# Antibody variants against a bacterial DUF2059 domain-containing protein

The surface that this antibody Fv covers on its target, a bacterial DUF2059 domain-containing protein, is built mainly from two helical stretches. One mixes aliphatic side chains with basic and polar ones, the other presents aromatic rings, and beyond them runs the C-terminal tail. All structures and binding effects described here are computed predictions, and none has been measured.

Target sequence: MHHDMLPEGEDLRRAVKWISGNLQEDASQPVQPLVQEAIFKFDLSPKDADFLIGFYSSKKNSEI

Starting design: VH: EVQLVQSGAEVKKPGSSVKVSCKASGGSFSKTFISWVRQAPGQGLEWMGVIFILIDETNYAQKFQGRVTITADESTSTAYMELSSLRSEDTAVYYCARTGMHGPREMSWGQGTLVTVSS VL: NFMLTQPHSVSESPGKTVTISCTRSSGSINSSNIQWYQQRPGSAPTTVIYEGSKRASGVPDRFSGSIDSSSNSASLTISGLKTEDEADYYCQSLFLILLYGVFGGGTKLTVL

This is the structural model for those sequences.
């Protein structure tokens, strides 16, 4: 059984980059399902998950 | 407290390029946005672009698309803005501004860098 | 894209109240994305209001911000006006997730 160690903050970086990529492909999709999926997909710590939820839920920006 | 220190004033010839640096101290550099904003003499603030350092993603105002490049070096906590094909109209004070991922509550501004473009 | 329009200048006497408007040209104005900055001559801007109505640290409570959706505008209101309030004021829309920002044209406040 491998114990993989990522650099500090790498899981959060991968999660944010994955969400950004999905929004670039389809900007109209709701962001909150992406956030929940990213938390699971990247096995985020509770602190990183809370940070991610806070960032994407603070404000939903409308199209310019 | 986050502080942003920019590189010194520059005098440039038309057609050349300038690269302004913005060194951040304090707080997380990776979990921030660095915006570049300029102000021509006697004029208002003009948004040029931004980098989301965490994921190395940039966006530029349409006016500057193709002439501006914004980068960051996490190892030195320094952001850069390079503007090419300089014209006299590019004479301005260039500011960097930092926004944390929690929003603009944590906004900090650099001291500004005067770039003068003249023959 | 859209513009933010501010009056070029406003003036008022010490002790009085002034309001500076910031009107969005298209799309709906949203407090969550609106900041107000103060800039004194020769200095970098400083934040006075963020997210439409929230005061930055150290900003006196005589500075306030509001949104009027019917006119599609934000306002910065300064009551109890002091000579030290004489500065340029800028509104900004900032969309962090969209990586986009825009400034209003700026308003010169003169305190007579």
């Amino acid at each position: 059984m491998h114990h993989d160690m990522l650099p500090e903050g790498e899981d959060l970086r991968r999660a944010v980059k994955w969400i950004s990529g999905n929004l670039q492909e389809d900007a109209s999709q709701p962001v909150q399902p992406l956030v929940q999926e990213a938390i699971f997909k990247f096995d985020l710590s509770p602190k990183d998950a809370d940070f991610l939820i806070g960032f994407y839920s603070s404000k939903k920006n409308s199209e310019i | 407290e986050v502080q942003l220190v920019q590189s010194g004033a520059e005098v440039k010839k038309p057609g050349s390029s300038v690269k302004v640096s913005c060194k951040a101290s304090g707080g997380s550099f990776s979990k921030t946005f660095i915006s570049w904003v300029r102000q021509a003499p006697g004029q208002g603030l003009e948004w040029m672009g931004v980098i989301f350092i965490l994921i190395d993603e940039t966006n530029y105002a349409q006016k500057f698309q193709g002439r501006v490049t914004i980068t960051a070096d996490e190892s030195t906590s320094t952001a850069y803005m390079e503007l090419s094909s300089l014209r006299s109209e590019d004479t301005a004070v260039y500011y960097c501004a930092r926004t944390g991922m929690h929003g603009p509550r944590e906004m900090s501004w650099g001291q500004g860098t005067l770039v003068t473009v003249s023959s | 894209n859209f513009m933010l329009t501010q009056p070029h200048s406003v003036s008022e006497s010490p002790g009085k109240t002034v309001t500076i408007s910031c009107t969005r040209s298209s799309g709906s104005i949203n407090s969550s994305n609106i900041q107000w900055y103060q800039q004194r001559p020769g200095s970098a801007p400083t934040t006075v209001i963020y997210e439409g109505s929230k005061r930055a640290s150290g900003v006196p409570d005589r500075f306030s911000g509001s949104i009027d959706s019917s006119s599609n505008s934000a306002s910065l209101t300064i009551s109890g006006l002091k000579t030290e309030d004489e500065a340029d004021y800028y509104c900004q829309s900032l969309f962090l997730i969209l990586l986009y920002g825009v400034f209003g044209g700026g308003t010169k406040l003169t305190v007579l």

Binder residues carry the prefix HC for the heavy chain or LC for the light chain, and residues without a prefix belong to the target. Numbering is sequential along each chain and follows no antibody scheme.

In the starting model, CDR-H2 lies along the helix bearing R13, V16 and K17. CDR-H1 and CDR-H3 meet F51 and F55, while CDR-L3 reaches F55, Y56 and the tail. Each variant is made from the best design so far, and its edits are kept only if it scores above that design.

Variant 1. HC F52Y and HC L54V together are predicted to destabilize the complex greatly. In the starting design, both CDR-H2 residues rest against V16, and HC L54 also meets R13 through packing and a backbone hydrogen bond. The variant cannot be placed reliably on the target. Adding a hydroxyl and shortening a side chain may both spoil the fit around V16, but their effects cannot be separated.

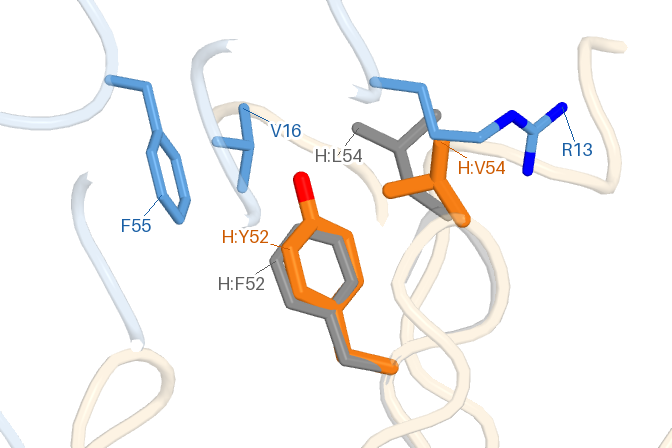
HC L54V and HC F52Y are overlaid on the earlier pose near R13, V16 and F55, with old side chains gray, new ones orange and target residues blue. Here and below, any dashes link polar atoms that lie close in one sampled model; the description keeps to bonds found in a majority of the models.

Variant 2. HC I55N, alone, scores far below the starting design. The CDR-H2 isoleucine lies against V16 and K17, and with asparagine there the model finds no convincing binding mode. The two side chains are similar in size, so the likely problem is polarity: an amide is costly to strip of water and poorly matches a valine or the hydrocarbon stem of a lysine.

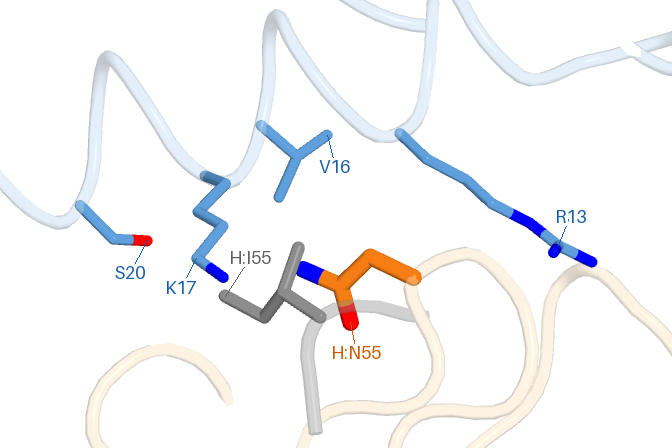
HC I55N is shown with target residues R13, V16, K17 and S20.

Variant 3. LC F95L leaves predicted stability about unchanged and is not kept. The CDR-L3 phenylalanine touches I64, the target's last residue, whereas leucine touches neighboring E63. Trading one tail contact for another appears to matter little.

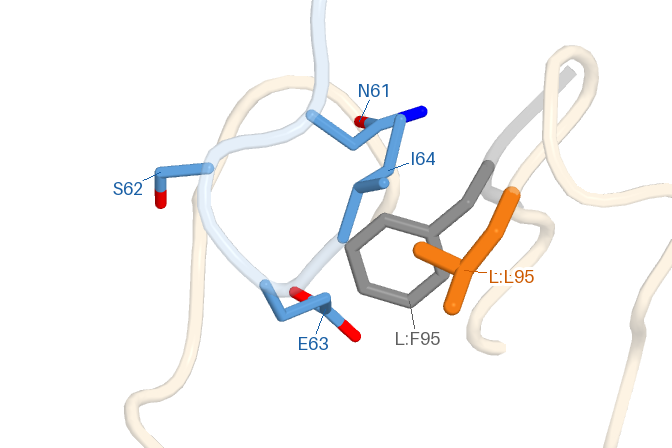
LC F95L is shown beside target residues N61, S62, E63 and I64.

Variant 4. Combining HC F52V, LC I97Y and LC Y100W gives a large predicted destabilization. Originally HC F52 covers V16, LC I97 sits against F55 and Y56, and LC Y100 only grazes I64. The new contacts are too uncertain to read. Valine may leave a gap over V16, or the larger CDR-L3 rings may crowd the interface, but no single edit can be blamed.

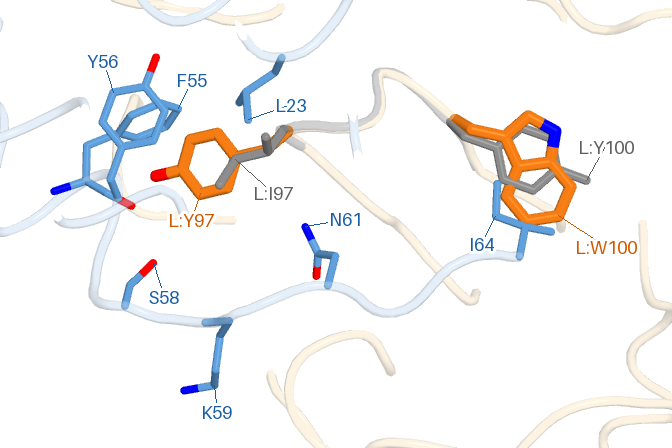
LC I97Y and LC Y100W are overlaid on the earlier pose near target residues including L23, F55, Y56 and I64.

Variant 5. With HC F33Y, HC L54P and HC H102Y, the design scores far below the start. The original residues span both helices: HC F33 meets F55, HC L54 meets R13 and V16, and HC H102 meets F51. No dependable arrangement emerges for the variant. Proline restricts the backbone and could distort CDR-H2, although either tyrosine could also contribute.

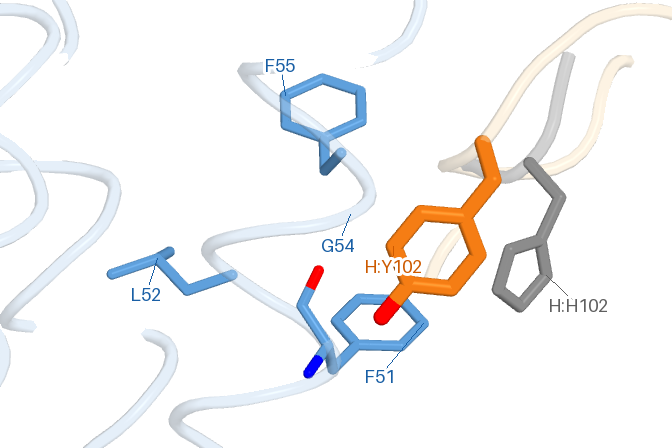
HC H102Y is overlaid on the earlier pose beside target residues F51, L52, G54 and F55.

Variant 6. HC L54S with HC M101W is predicted to destabilize the complex severely. The leucine covers R13 and V16, and the flexible CDR-H3 methionine fits against F51 and F55. Where their replacements sit is unresolved. Serine offers much less nonpolar surface, and a rigid tryptophan may not fit where methionine does, so either could be responsible.

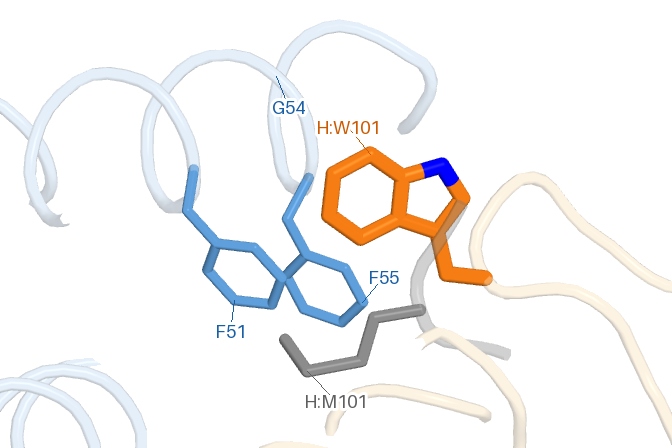
HC M101W is shown with target residues F51, G54 and F55.

Variant 7. LC F95T scores about level with the starting design, which stays in place. The phenylalanine's contact with I64 disappears, and threonine makes no lasting contact of its own. This suggests that packing against the very end of the target contributes little.

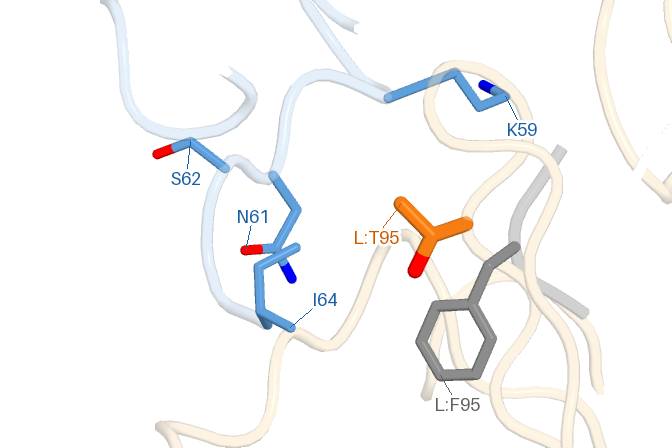
LC F95T is shown near target residues K59, N61, S62 and I64.

Variant 8. HC F33Y and HC L54P, now joined by LC Y100F, score far below the start. The original residues contact F55, the R13 and V16 pair, and, faintly, I64, respectively. The variant has no trustworthy placement. Since variant 5 shares both HC edits, suspicion falls on that pair, without distinguishing the added hydroxyl from the proline.

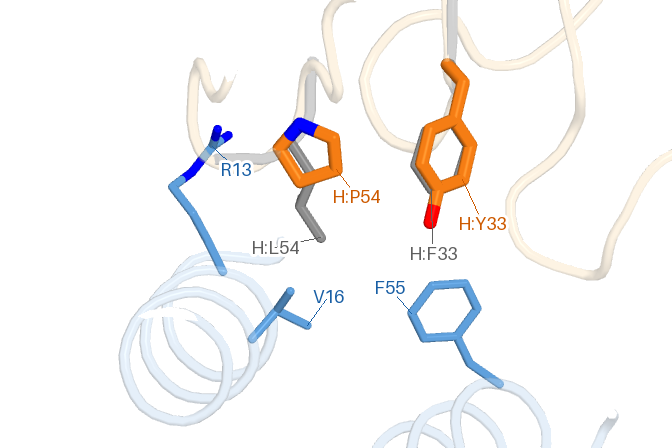
HC L54P and HC F33Y are overlaid on the earlier pose with target residues R13, V16 and F55.

Variant 9. LC S32N, LC F95H and LC I97V make no appreciable difference to predicted stability and are not kept. In CDR-L1, LC S32 only brushes K59, while LC N32 hydrogen-bonds to its backbone and lies against K59 and K60. LC H95 exchanges I64 for N61 and E63, LC V97 retains F55 and Y56 and adds N61, and LC N30 gains a hydrogen bond to S62. Extra contacts need not help, perhaps because ordering an exposed tail costs about as much as they return.

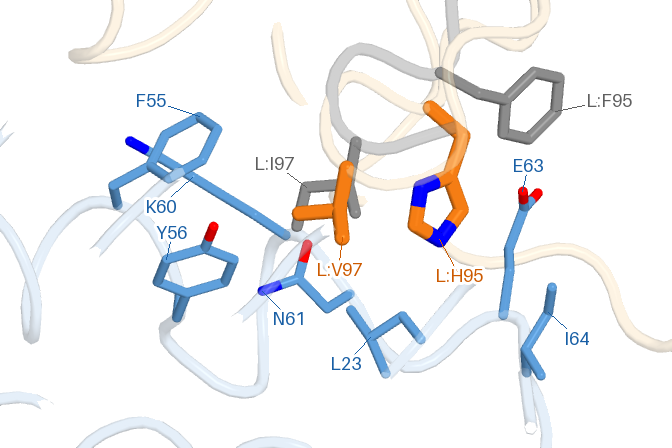
LC I97V and LC F95H are shown with target residues including F55, Y56, N61, E63 and I64.

Variant 10. HC M107E with LC F95D is predicted to stabilize the complex, and this becomes the best design so far. LC D95 hydrogen-bonds to S62 in place of the old packing on I64. The binder also shifts, bringing LC S32 into a hydrogen bond with the S58 backbone and LC I97 against K59. HC position 107, in CDR-H3, has no persistent target contact before or after. Added negative charge may suit the nearby K59 and K60, but neither edit is tested alone.

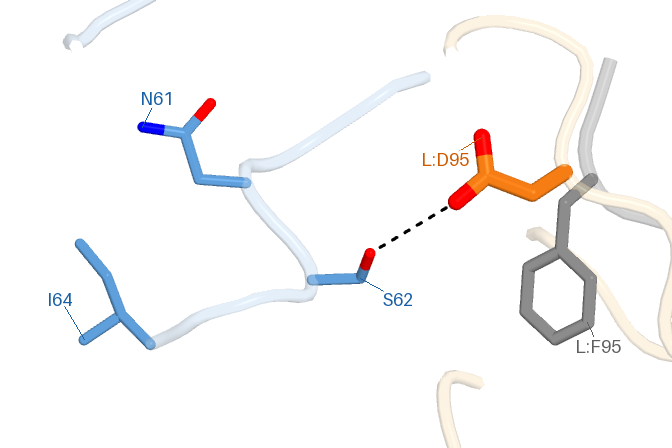
LC F95D is shown beside target residues N61, S62 and I64.

Variant 11. The single edit HC L54F scores above variant 10 and is carried forward. Phenylalanine preserves the leucine's packing on R13 and V16 and its backbone hydrogen bond to R13, while also reaching L12. Here the gain belongs to one edit. The broader ring probably covers more of the nonpolar patch formed by L12, V16 and the stem of R13.

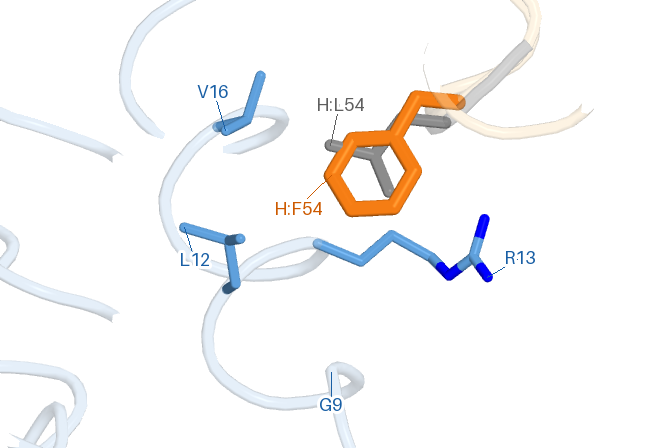
HC L54F is shown with target residues G9, L12, R13 and V16.

Variant 12. HC F52N and LC N30D score below variant 11, the best design so far. HC F52 had covered V16 and LC N30 had hydrogen-bonded to the K60 backbone, but neither replacement holds a contact. As the binder moves, LC I97 leaves K59 and LC L98 meets I64. The loss could reflect the missing ring, aspartate's inability to donate a side-chain hydrogen bond, or both.

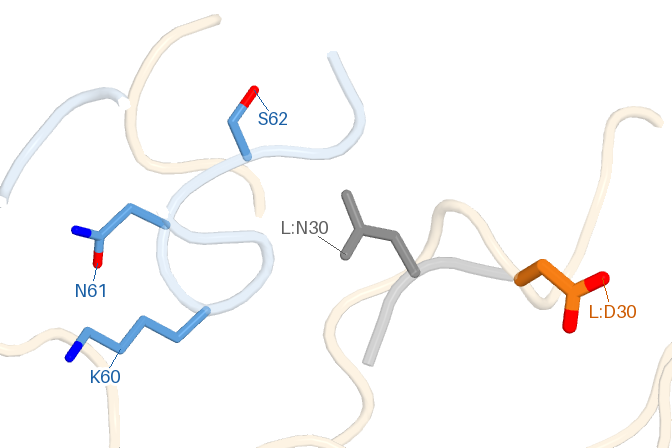
LC N30D is shown near target residues K60, N61 and S62.

Variant 13. HC F54L, HC E106I and LC L98H are predicted to destabilize the complex relative to variant 11. Back as leucine, HC position 54 still meets R13 and V16 but loses L12 and the backbone hydrogen bond. HC position 106 has no stable target contact in either form. LC H98 keeps the leucine's contact with A27 and adds a hydrogen bond to its backbone, while LC I97 loses K59. The result agrees with the ring's value in variant 11, though the other edits may matter too.

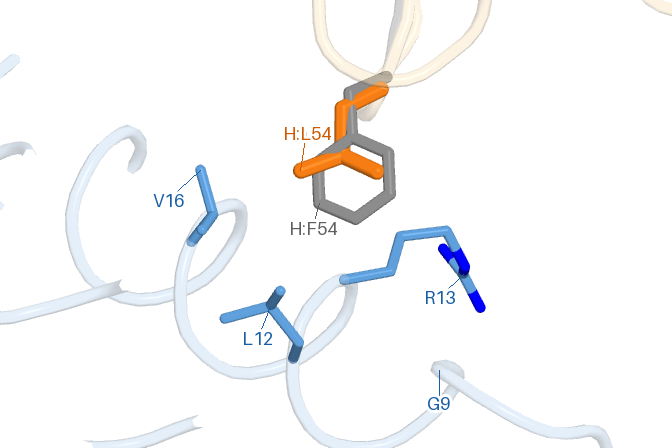
HC F54L is shown with target residues G9, L12, R13 and V16.

Variant 14. Pairing HC I55V with LC N33L also scores below variant 11. Valine still touches V16 and K17 but lacks the backbone hydrogen bond to K17 that isoleucine makes in that design. LC position 33 goes from skimming S62 to resting on E63. The shorter valine may seat CDR-H2 less well, and leucine is an unpromising partner for a charged glutamate.

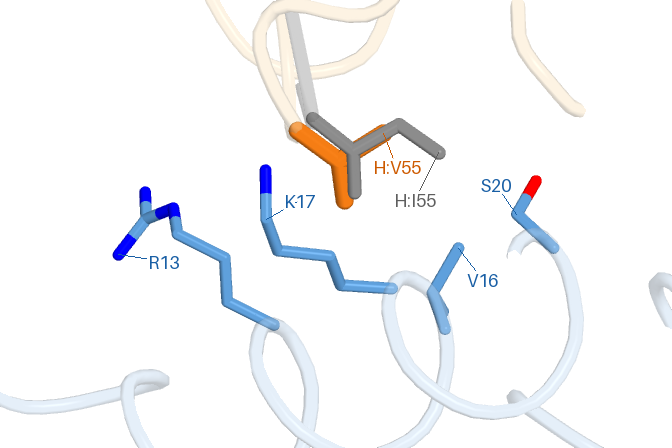
HC I55V is shown with target residues R13, V16, K17 and S20.

Variant 15. HC K31W, HC H102K and HC P104E together are predicted to destabilize the complex, so variant 11 stands. In CDR-H1, tryptophan extends the lysine's F51 contact to L12, V16 and F55. HC position 102 trades a faint touch on F51 for one on S58, and HC position 104 remains without a steady partner. The binder shifts so that HC F52 meets F55 and HC E74 forms a salt bridge with R13, but LC I97 loses F55 and K59. Gains on one chain may come at the other's expense.

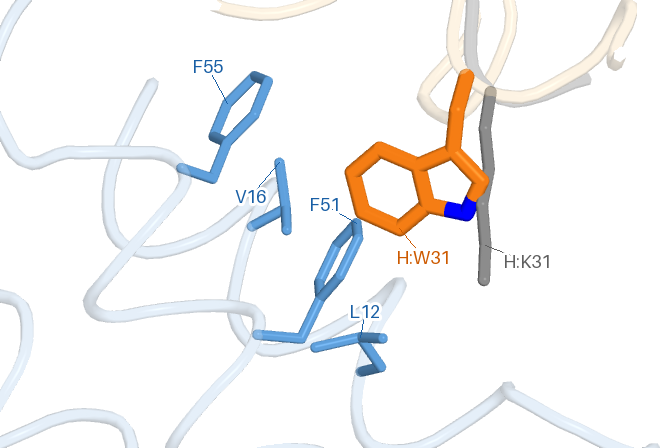
HC K31W is shown among target residues L12, V16, F51 and F55.

Variant 16. HC F54Y, HC E57I and LC S28A score far below variant 11. HC position 54 leaves L12, R13 and V16 for F51, and HC position 57 gives up hydrogen bonds to S20 and Q24 to lie on R13, V16 and K17. HC F52 moves from V16 to F51 and F55, and HC I55 exchanges K17 for L12. LC I97 loses F55, and LC position 28 loses its slight touch on S62. CDR-H2 has evidently slid, perhaps because isoleucine favors the nonpolar patch or the tyrosine hydroxyl fits it poorly.

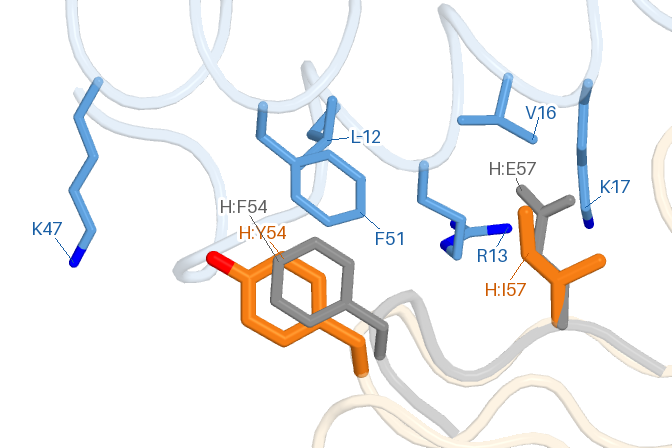
HC F54Y and HC E57I are shown with the old binder overlaid on the new pose, near target residues including L12, R13, V16, K17 and F51.

Variant 17. HC F54W, HC E57H and HC M101I are predicted to stabilize the complex relative to variant 11, and all are kept. Tryptophan covers L12, R13 and V16, though without the backbone hydrogen bond. HC H57 keeps a hydrogen bond to S20 and packs against K17 and S20, while Q24 now forms a backbone hydrogen bond with HC T58 instead. HC I101 retains F51 but releases F55, and LC L98 gains L23. Histidine may suit this spot by combining a flat ring with polar atoms, but the credit belongs to the edits as a set.

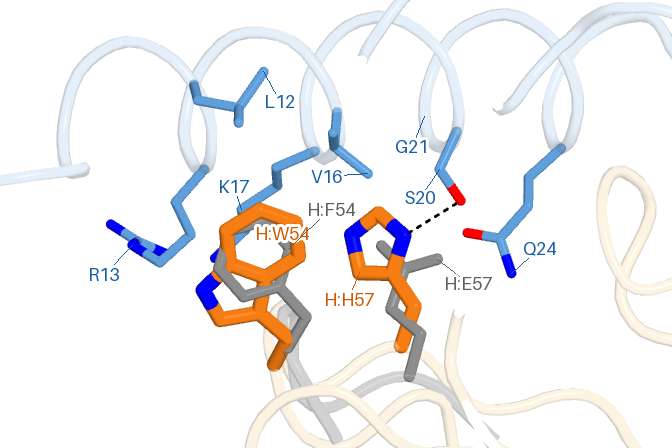
HC F54W and HC E57H are shown with target residues including L12, R13, V16, K17, S20 and Q24.

Variant 17 is the best design overall and scores far above the start, with moderate confidence in its predicted interface. It differs from the starting design by HC L54W, HC E57H, HC M101I, HC M107E and LC F95D.

Final design: VH: EVQLVQSGAEVKKPGSSVKVSCKASGGSFSKTFISWVRQAPGQGLEWMGVIFIWIDHTNYAQKFQGRVTITADESTSTAYMELSSLRSEDTAVYYCARTGIHGPREESWGQGTLVTVSS VL: NFMLTQPHSVSESPGKTVTISCTRSSGSINSSNIQWYQQRPGSAPTTVIYEGSKRASGVPDRFSGSIDSSSNSASLTISGLKTEDEADYYCQSLDLILLYGVFGGGTKLTVL

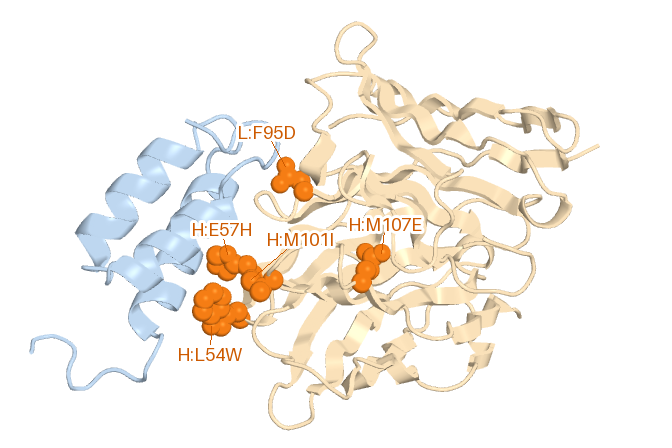
The whole final complex is shown with the target pale blue, the binder pale orange and the side chains that differ from the start as orange spheres.

The predictions favor a binder whose CDR-H2 covers the helix from L12 to Q24. They favor phenylalanine at HC 52 over V16, isoleucine at HC 55 against V16 and K17, and a large aromatic at HC 54 over L12, R13 and V16. At HC 54, phenylalanine helps on its own and tryptophan is supported in combination. HC 57 appears to need a polar side chain, such as histidine or glutamate, that can hydrogen-bond to S20. Hydrophobic residues complete the interface, with HC F33 on F55, HC I101 on F51, LC I97 on Y56, and LC L98 on L23 and A27. Near the tail, LC 95 accepts varied side chains, with aspartate favored alongside HC E107.

The clearest thing to avoid is asparagine at HC 55. Combined edits also argue against replacing HC F52, putting small residues or proline at HC 54, and pairing tyrosine there with isoleucine at HC 57. Overall, the predictions favor keeping CDR-H2 seated on its helix over collecting extra contacts with the tail.